Interviewer: The target is an acylphosphatase from a Spirochaetaceae bacterium: MDEKPVKAFTATVTGRVQGVGFRFSTQRKAKELGLSGFVQNRMDGAVRVVAEGNPEALSLLATWLSKGPPGAFVRNVHIENHQPHGSYNGFTVEF

The starting binder is a nanobody, numbered sequentially along its chain: EVQLVESGGGLVQPGGSLRLSCAASGRTSGILTMGWFRQAPGKGRELVASILPRFGLTYYPDSVEGRFTISRDNAKRMVYLQMNSLRAEDTAVYYCAASRSPRLRIGYAYWGQGTQVTVSS

A model of the two together, with the target as the first chain:
């Protein structure tokens, strides 16, 4: 059986990453990958991404976050791996 | 070119532990994923652990989950496999592998020569 354990991370994406469609592109990518969680802009200019799901999908999202959408300039992606929260319904953009 | 050299294999009793090391050298900057595979006599290779070293994301199949832990030291370009609660069925040649893909389970293009692990009374 190919079922994989649910895993989770919180990513902090820094750079020129707000105002460039980053949150909506992240939501689209996360939904494509079957991940749950959310993305939000932080007051310090970073984008915070909380994602839960299949480890393979998480790896692909983390790699995608390193580049972001056209128009973004990603300086760094910091990831903290953690236990899944388990209560997210889909993948949302938080304001 | 990427070169991988495994070490740490040996003979261990059931229930014991062993730590494998993999040293990576050469053109490693494009490597995104590293993993450990094993091959028992008469069987195909199977993945037992993988890691995306930049972010610390890991994968384990059910057969070793909870017993094996992959880790890395990026400064030393090393990847490790801690194997606990070893069983006879863990006996195999263990290979370190690397990929330029972020896929954790497939696409491994670079391989070490292997190190023998034998679990026996």

Where do they meet?

Designer: The nanobody's CDR2 and CDR3 loops lie against a helical stretch of the target, from Pro55 to Ser66, and nearby strand residues Phe9, Val77, Ile79 and Asn81. Every structure and every effect on binding here is computed, not measured.

Interviewer: The first mutant has F55E and P102A. Binder Phe55 rests on target Ala62, Val77 and Ile79, with a backbone hydrogen bond to Asn81. Binder Pro102 meets target Leu60 and Thr63, with a backbone bond to Ser59. Should I expect binding to stay intact, or change?

Designer: Expect a large change for the worse, with no reliable pose. Glutamate puts a charge on a hydrophobic patch, and alanine lacks proline's rigidity. Either could be responsible.

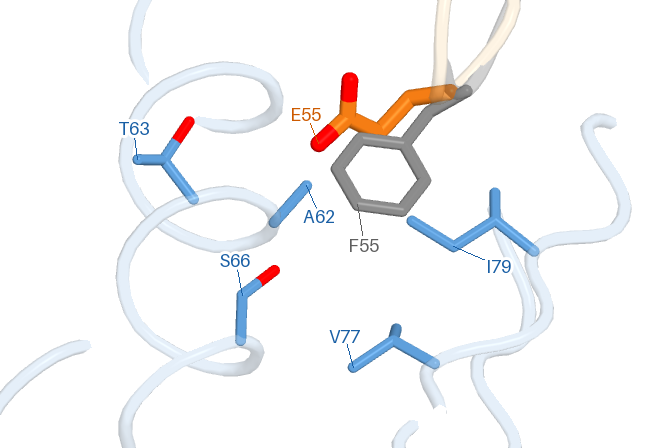
F55E overlaid on the parent's pose by target Ala62, Val77 and Ile79, with the old side chain gray, the new one orange and the target blue. In every panel, a dashed line is a polar contact in that particular model; the text counts only contacts that most of the models share.

Interviewer: Binder Leu52 sits against target Ser59, and binder Gly56 makes a backbone bond to target Asn81. Say whether L52T with G56K raises binding.

Designer: It doesn't; predicted binding falls. Lys56 keeps the bond, but Thr52 only grazes target Ser59, and binder Leu104 loses its contact there too. Thinner packing may explain it, though the lysine could contribute.

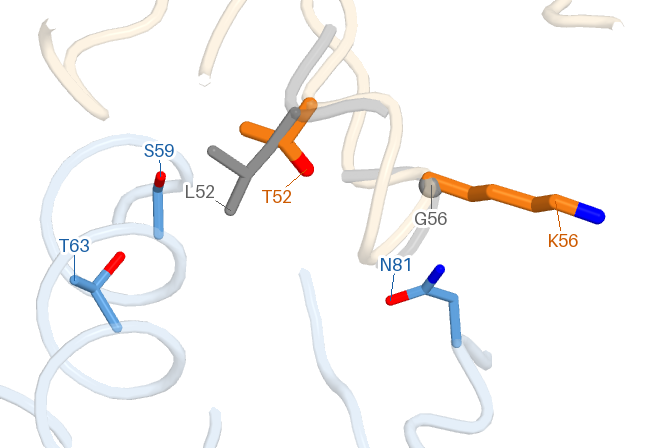
L52T and G56K with target Ser59, Thr63 and Asn81.

Interviewer: Now P102I, R103Q and L104Y, in CDR3. Binder Pro102 lies on the target helix, and Arg103 forms a salt bridge with target Glu56. Binder Leu104 covers target Pro55, Glu56 and Ser59, with a backbone bond to Glu56. Can this mutant out-bind the parent sequence?

Designer: No, it is predicted to fall far short, and no dependable pose emerges. Losing a rigid ring and a charge while adding bulk plausibly disrupts the loop's fit.

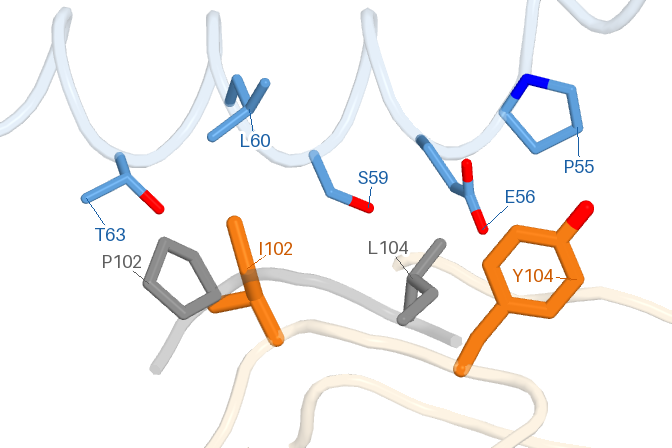
P102I and L104Y with target Pro55, Glu56, Ser59, Leu60 and Thr63.

Interviewer: Take L104V alone, shortening that leucine over target Pro55, Glu56 and Ser59. Can you tell me whether it improves or worsens binding?

Designer: It improves predicted binding, so this becomes the parent sequence. Val104 keeps the Pro55 contact and the backbone bond to Glu56. Binder Phe55 gains target Thr63 and Ser66, and binder Leu57 gains target Ile79. Binder Arg54 and Phe55 lose their hydrogen bonds, and Pro102 leaves target Leu60. The smaller side chain may let CDR2 settle more snugly.

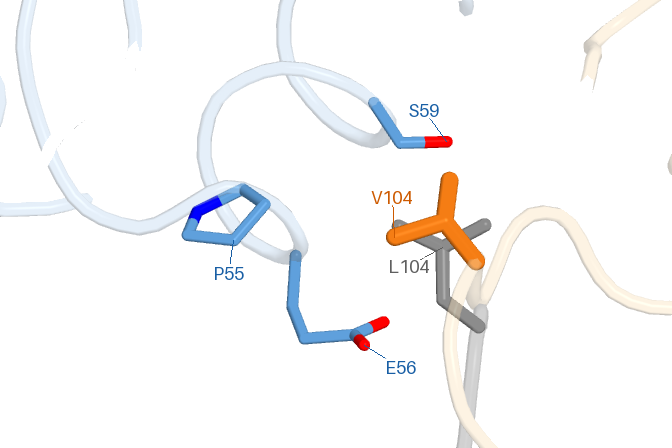
L104V with target Pro55, Glu56 and Ser59.

Interviewer: Binder Leu52 touches target Ser59, and binder Phe55 now spans target Ala62, Thr63, Ser66, Val77 and Ile79. What happens when the binder carries L52F and F55I?

Designer: Binding probably deteriorates sharply, and the prediction finds no settled pose. Both replacements are hydrophobic, so I suspect shape: a ring may crowd position 52, and isoleucine may underfill 55.

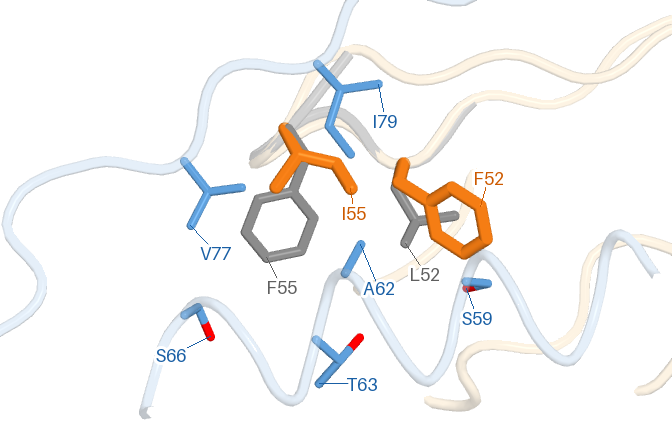
F55I and L52F overlaid on the parent's pose by target Ser59, Ala62, Val77 and Ile79.

Interviewer: Next are L52E, G56N and G107S. Binder Leu52 meets target Ser59, Gly56 bonds to target Asn81, and Gly107 has no steady contact. Should I expect binding to hold, or change?

Designer: Expect it to get much worse, with no credible pose. Burying a charge at 52 is a plausible cause, but replacing either glycine could also alter a loop.

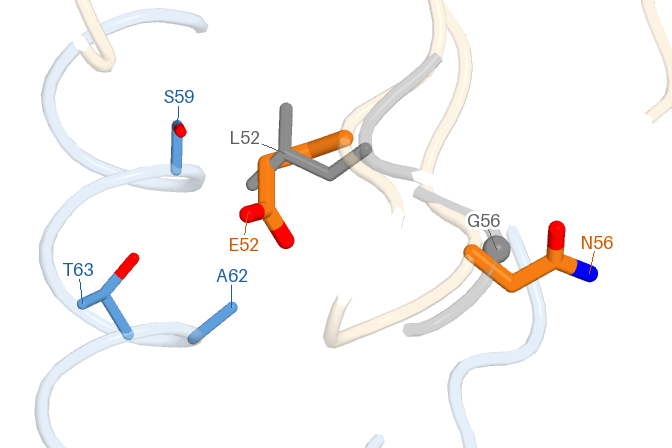
L52E and G56N overlaid on the parent's pose by target Ser59, Ala62 and Thr63.

Interviewer: G56N comes again, with T33V and I106S. Binder Gly56 has its backbone bond to target Asn81, while binder Thr33 and Ile106 make no lasting contact. Say whether this raises binding.

Designer: It does in the prediction, and all three edits join the parent sequence. Asn56 keeps the bond, while Val33 and Ser106 stay off the target. Binder Pro102 regains target Leu60, and binder Leu57 leaves target Ser59. These contacts don't explain the gain or single out an edit. Still, asparagine is tolerated here, which shifts suspicion for the previous mutant toward L52E or G107S.

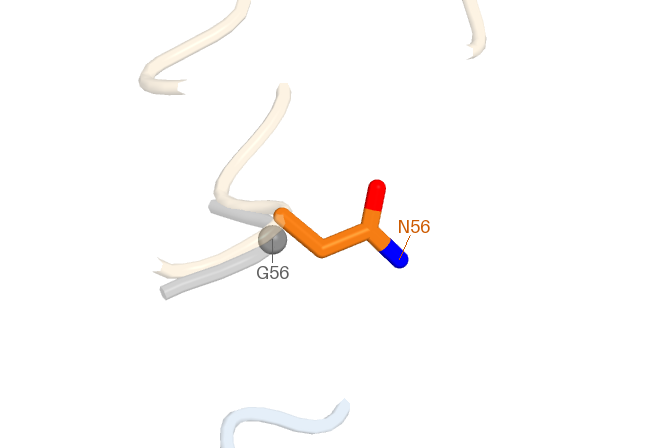
G56N, with no target residue close enough to draw.

Interviewer: Binder Phe55 covers the patch around target Ala62 and Val77, and binder Leu57 lies on target Phe9 and Ile79. Can a mutant with F55V and L57K out-bind the parent sequence?

Designer: No, its predicted binding falls far short, without a trustworthy pose. Valine offers less surface, and lysine brings charge to nonpolar neighbors, so both hydrophobic contacts probably suffer.

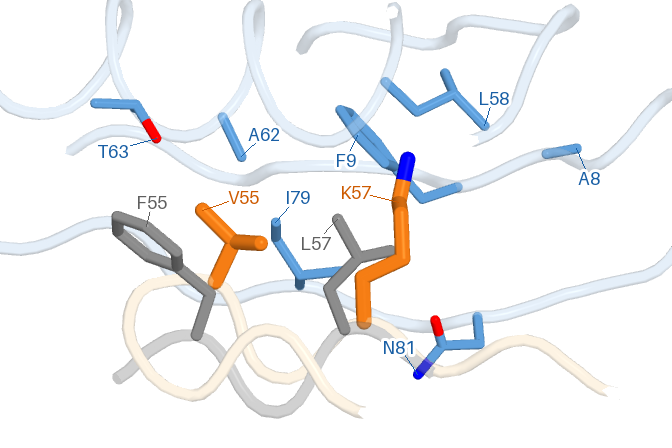
F55V and L57K overlaid on the parent's pose by target Phe9, Ala62 and Ile79.

Interviewer: Consider L57H with T58Y. Binder Leu57 touches target Phe9 and Ile79, and binder Thr58 makes a backbone bond to target Asn81. Does the pair improve or worsen binding?

Designer: It greatly worsens predicted binding, leaving the pose uncertain. Histidine may be too polar for that spot, or the bulky tyrosine may disturb the backbone beside the target strand.

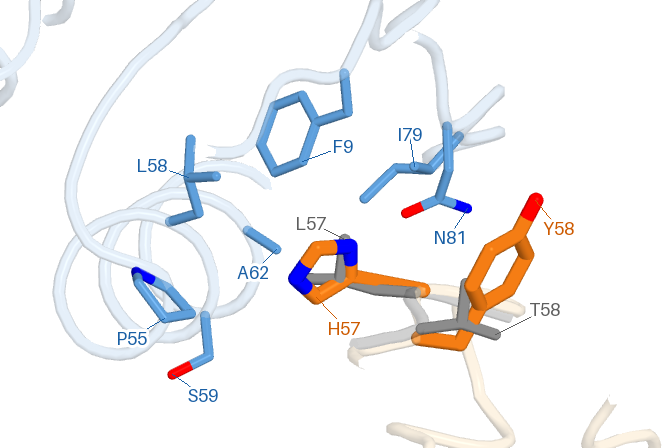
L57H and T58Y with target Phe9, Ile79 and Asn81.

Interviewer: What happens with L52M and F55Q, replacing the binder's leucine on target Ser59 and its ring over target Ala62, Val77 and Ile79?

Designer: Binding probably deteriorates badly, and no convincing pose appears. Methionine is a mild substitution, so I suspect the polar glutamine on a greasy patch more, though neither edit is isolated.

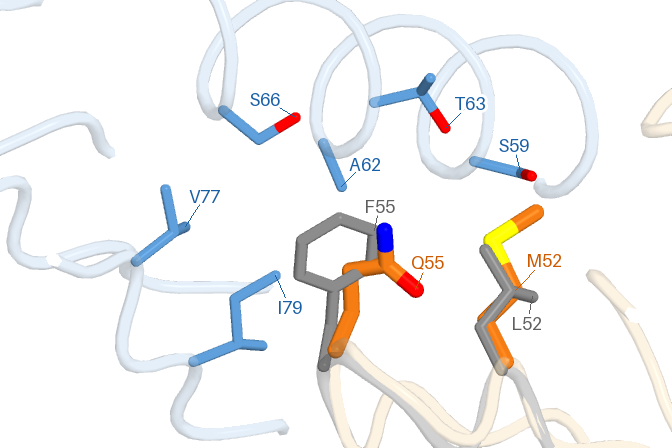
F55Q and L52M overlaid on the parent's pose by target Ser59, Ala62, Val77 and Ile79.

Interviewer: Binder Pro53 has no steady contact with the target. Should I expect P53L to leave binding intact, or change it?

Designer: Expect a large change for the worse. Leu53 also stays off the target, and binder Leu57 even regains target Ser59, so contacts don't account for it. Proline restricts the backbone and may hold CDR2 in its binding shape.

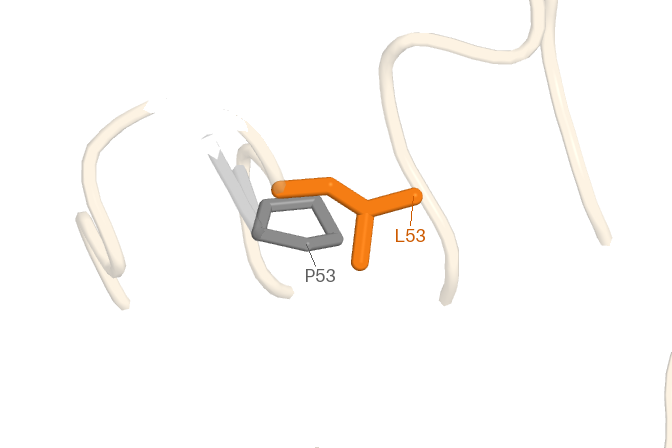
P53L, with no target residue near enough to show.

Interviewer: Binder Leu57 sits on target Phe9 and Ile79. Say whether L57I raises binding.

Designer: It doesn't; it lowers predicted binding a great deal. Ile57 touches the same residues, but binder Thr58 and Tyr60 lose backbone bonds to target Asn81 and Lys7, and binder Arg105 leaves target Pro5. Isoleucine branches nearer the backbone, which may displace its neighbors in this particular arrangement.

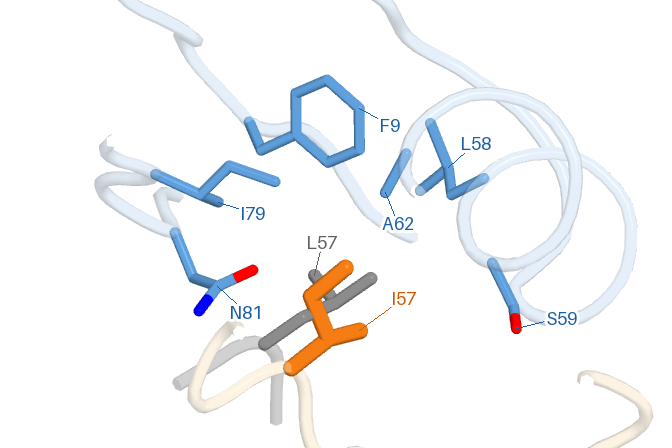
L57I with target Phe9, Ile79 and Asn81.

Interviewer: Binder Arg54 now just brushes target Ser66. Binder Val104 touches target Pro55, with a backbone bond to Glu56. Can a mutant with R54T and V104I out-bind the parent sequence?

Designer: No, the prediction has it falling short. Ile104 keeps both interactions and adds packing on Glu56, but Thr54 has no steady contact. Binder Tyr60 and Arg105 again lose target Lys7 and Pro5. Those losses at the edge may outweigh the added packing.

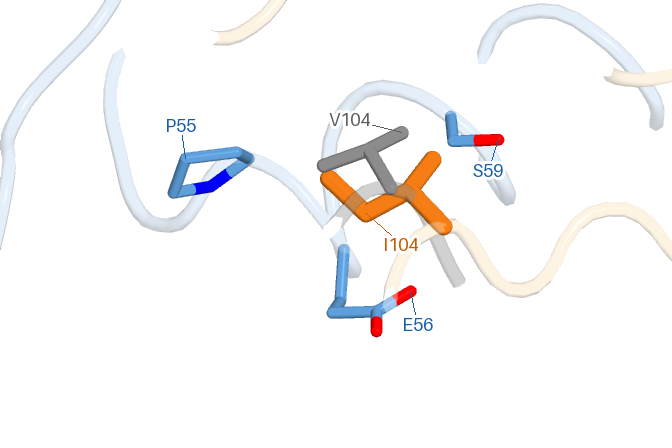
V104I with target Pro55, Glu56 and Ser59.

Interviewer: L57I returns, together with V104L. Binder Leu57 lies on target Phe9 and Ile79, and binder Val104 on target Pro55, bonded to Glu56. Can you tell me whether the pair improves or worsens binding?

Designer: It improves predicted binding, and both edits enter the parent sequence. Ile57 now meets target Phe9, Pro55, Leu58 and Ser59, while Leu104 again covers target Pro55, Glu56 and Ser59. Binder Arg54 and Phe55 recover their bonds to target Ser66 and Asn81, and Pro102 gains target Thr63. Phe55 gives up packing on Thr63 and Ser66, and binder Thr58 loses its bond. Since L57I fares badly with Val104, the two positions appear coupled, perhaps because they pack on the same turn of helix.

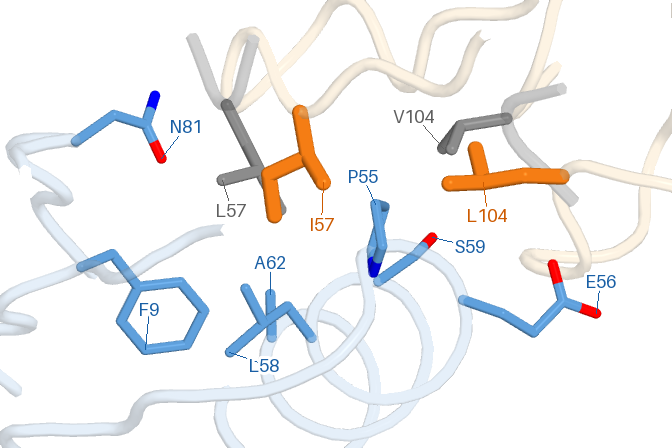
L57I and V104L with target Phe9, Pro55, Glu56, Leu58 and Ser59.

Interviewer: What happens when L104K replaces the restored leucine over target Pro55, Glu56 and Ser59?

Designer: Binding probably deteriorates severely. The nanobody is modelled in a different pose, with Lys104 making a backbone bond to target Lys29. Although target Glu56 offers an opposite charge, this position seems to need hydrophobic packing more.

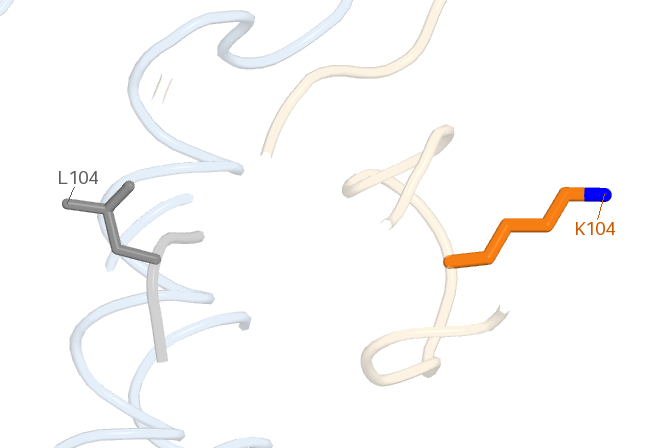
L104K with the old binder overlaid on the new pose, and no target residue close enough to draw.

Interviewer: Should I expect L52F alone, at the binder leucine against target Ser59, to preserve binding or change it?

Designer: Expect it to become far worse. Phe52 only skims target Ser59 and Thr63, and binder Arg54 loses its bond to target Ser66. The ring probably fits poorly against the helix, which could also have hurt the earlier mutant pairing it with F55I.

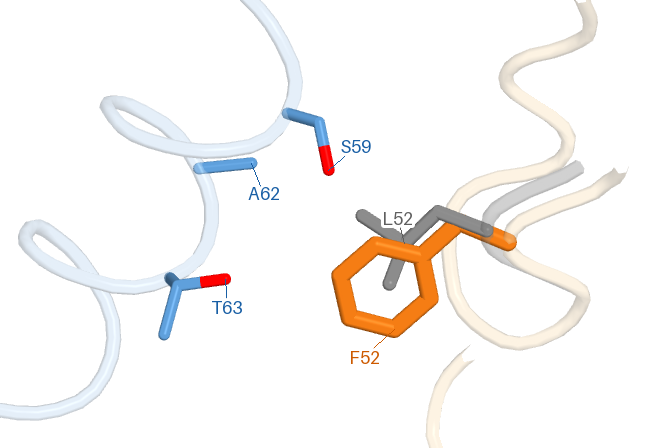
L52F with target Ser59, Ala62 and Thr63.

Interviewer: Now F55H, P102V and R103S. Binder Phe55 covers target Ala62, Val77 and Ile79, Pro102 meets target Ser59, Leu60 and Thr63, and Arg103 rests on target Glu56. Say whether these raise binding.

Designer: They don't; predicted binding drops steeply, with no reliable pose. Histidine is a more polar ring, valine loosens the backbone, and serine has little reach. Both loops may lose their grip together.

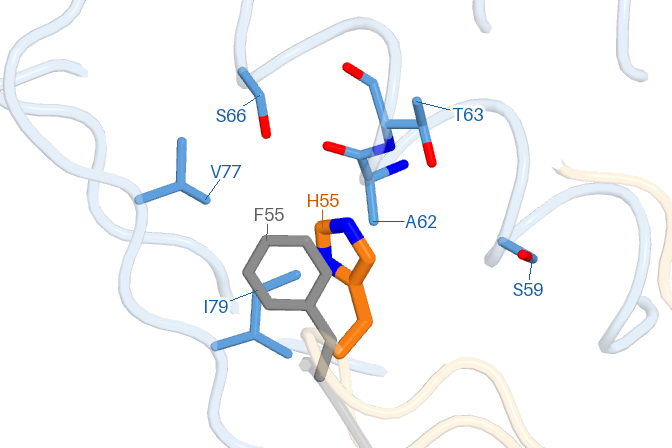
F55H overlaid on the parent's pose by target Ala62, Val77 and Ile79.

Interviewer: Take R54K, F55L and R105Y. Binder Arg54 bonds to target Ser66, Phe55 covers that same hydrophobic patch, and Arg105 makes a backbone bond to target Glu56. Can this mutant out-bind the parent sequence?

Designer: No, it is predicted to fall well short, and its pose is unresolved. Lysine keeps the charge and leucine the greasiness, but they may miss arginine's bonding geometry and the ring's breadth. The tyrosine could matter too.

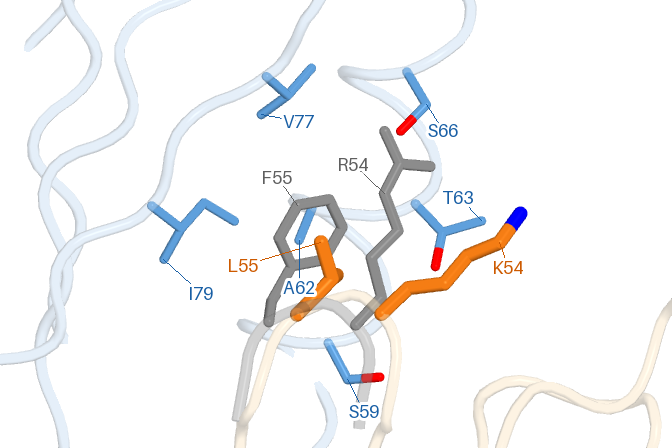
F55L and R54K with target Ala62, Ser66, Val77 and Ile79.

Interviewer: Which design is best overall?

Designer: The one carrying T33V, G56N, L57I and I106S, with position 104 back at leucine. Its predicted binding is far better than the starting nanobody's, and its interface is modelled with confidence.

Its sequence is: EVQLVESGGGLVQPGGSLRLSCAASGRTSGILVMGWFRQAPGKGRELVASILPRFNITYYPDSVEGRFTISRDNAKRMVYLQMNSLRAEDTAVYYCAASRSPRLRSGYAYWGQGTQVTVSS

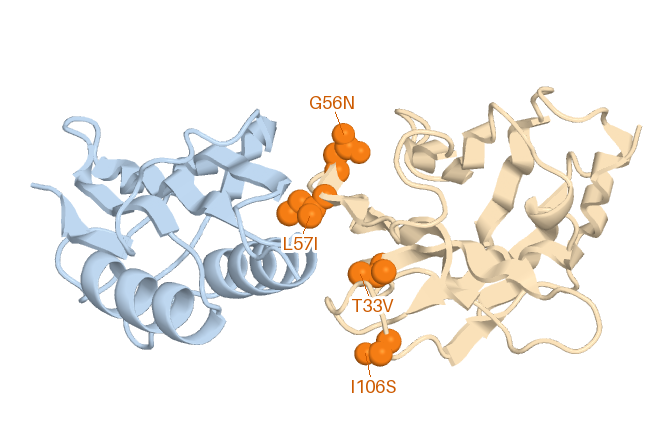
The final complex, with the target pale blue, the binder pale orange and the changed side chains as orange spheres.

Interviewer: So what does this target want from a binder?

Designer: The predictions favor hydrophobic side chains of the right shape. In CDR2, that means Phe55 over target Ala62, Val77 and Ile79, and Leu52 against target Ser59. Every mutant replacing Phe55 fares far worse, though each has other edits too. Binder positions 57 and 104 favor aliphatic residues chosen as a pair, with Ile57 and Leu104 doing best around target Pro55 and Ser59.

The favored design also keeps Pro102 and Arg103 against the target helix, Arg54 bonded to target Ser66, and backbone bonds to target Glu56, Ser59 and Asn81. The predictions argue against charged or polar residues at the hydrophobic positions, a phenylalanine at 52, and replacing Pro53, which seems to matter without any steady contact of its own.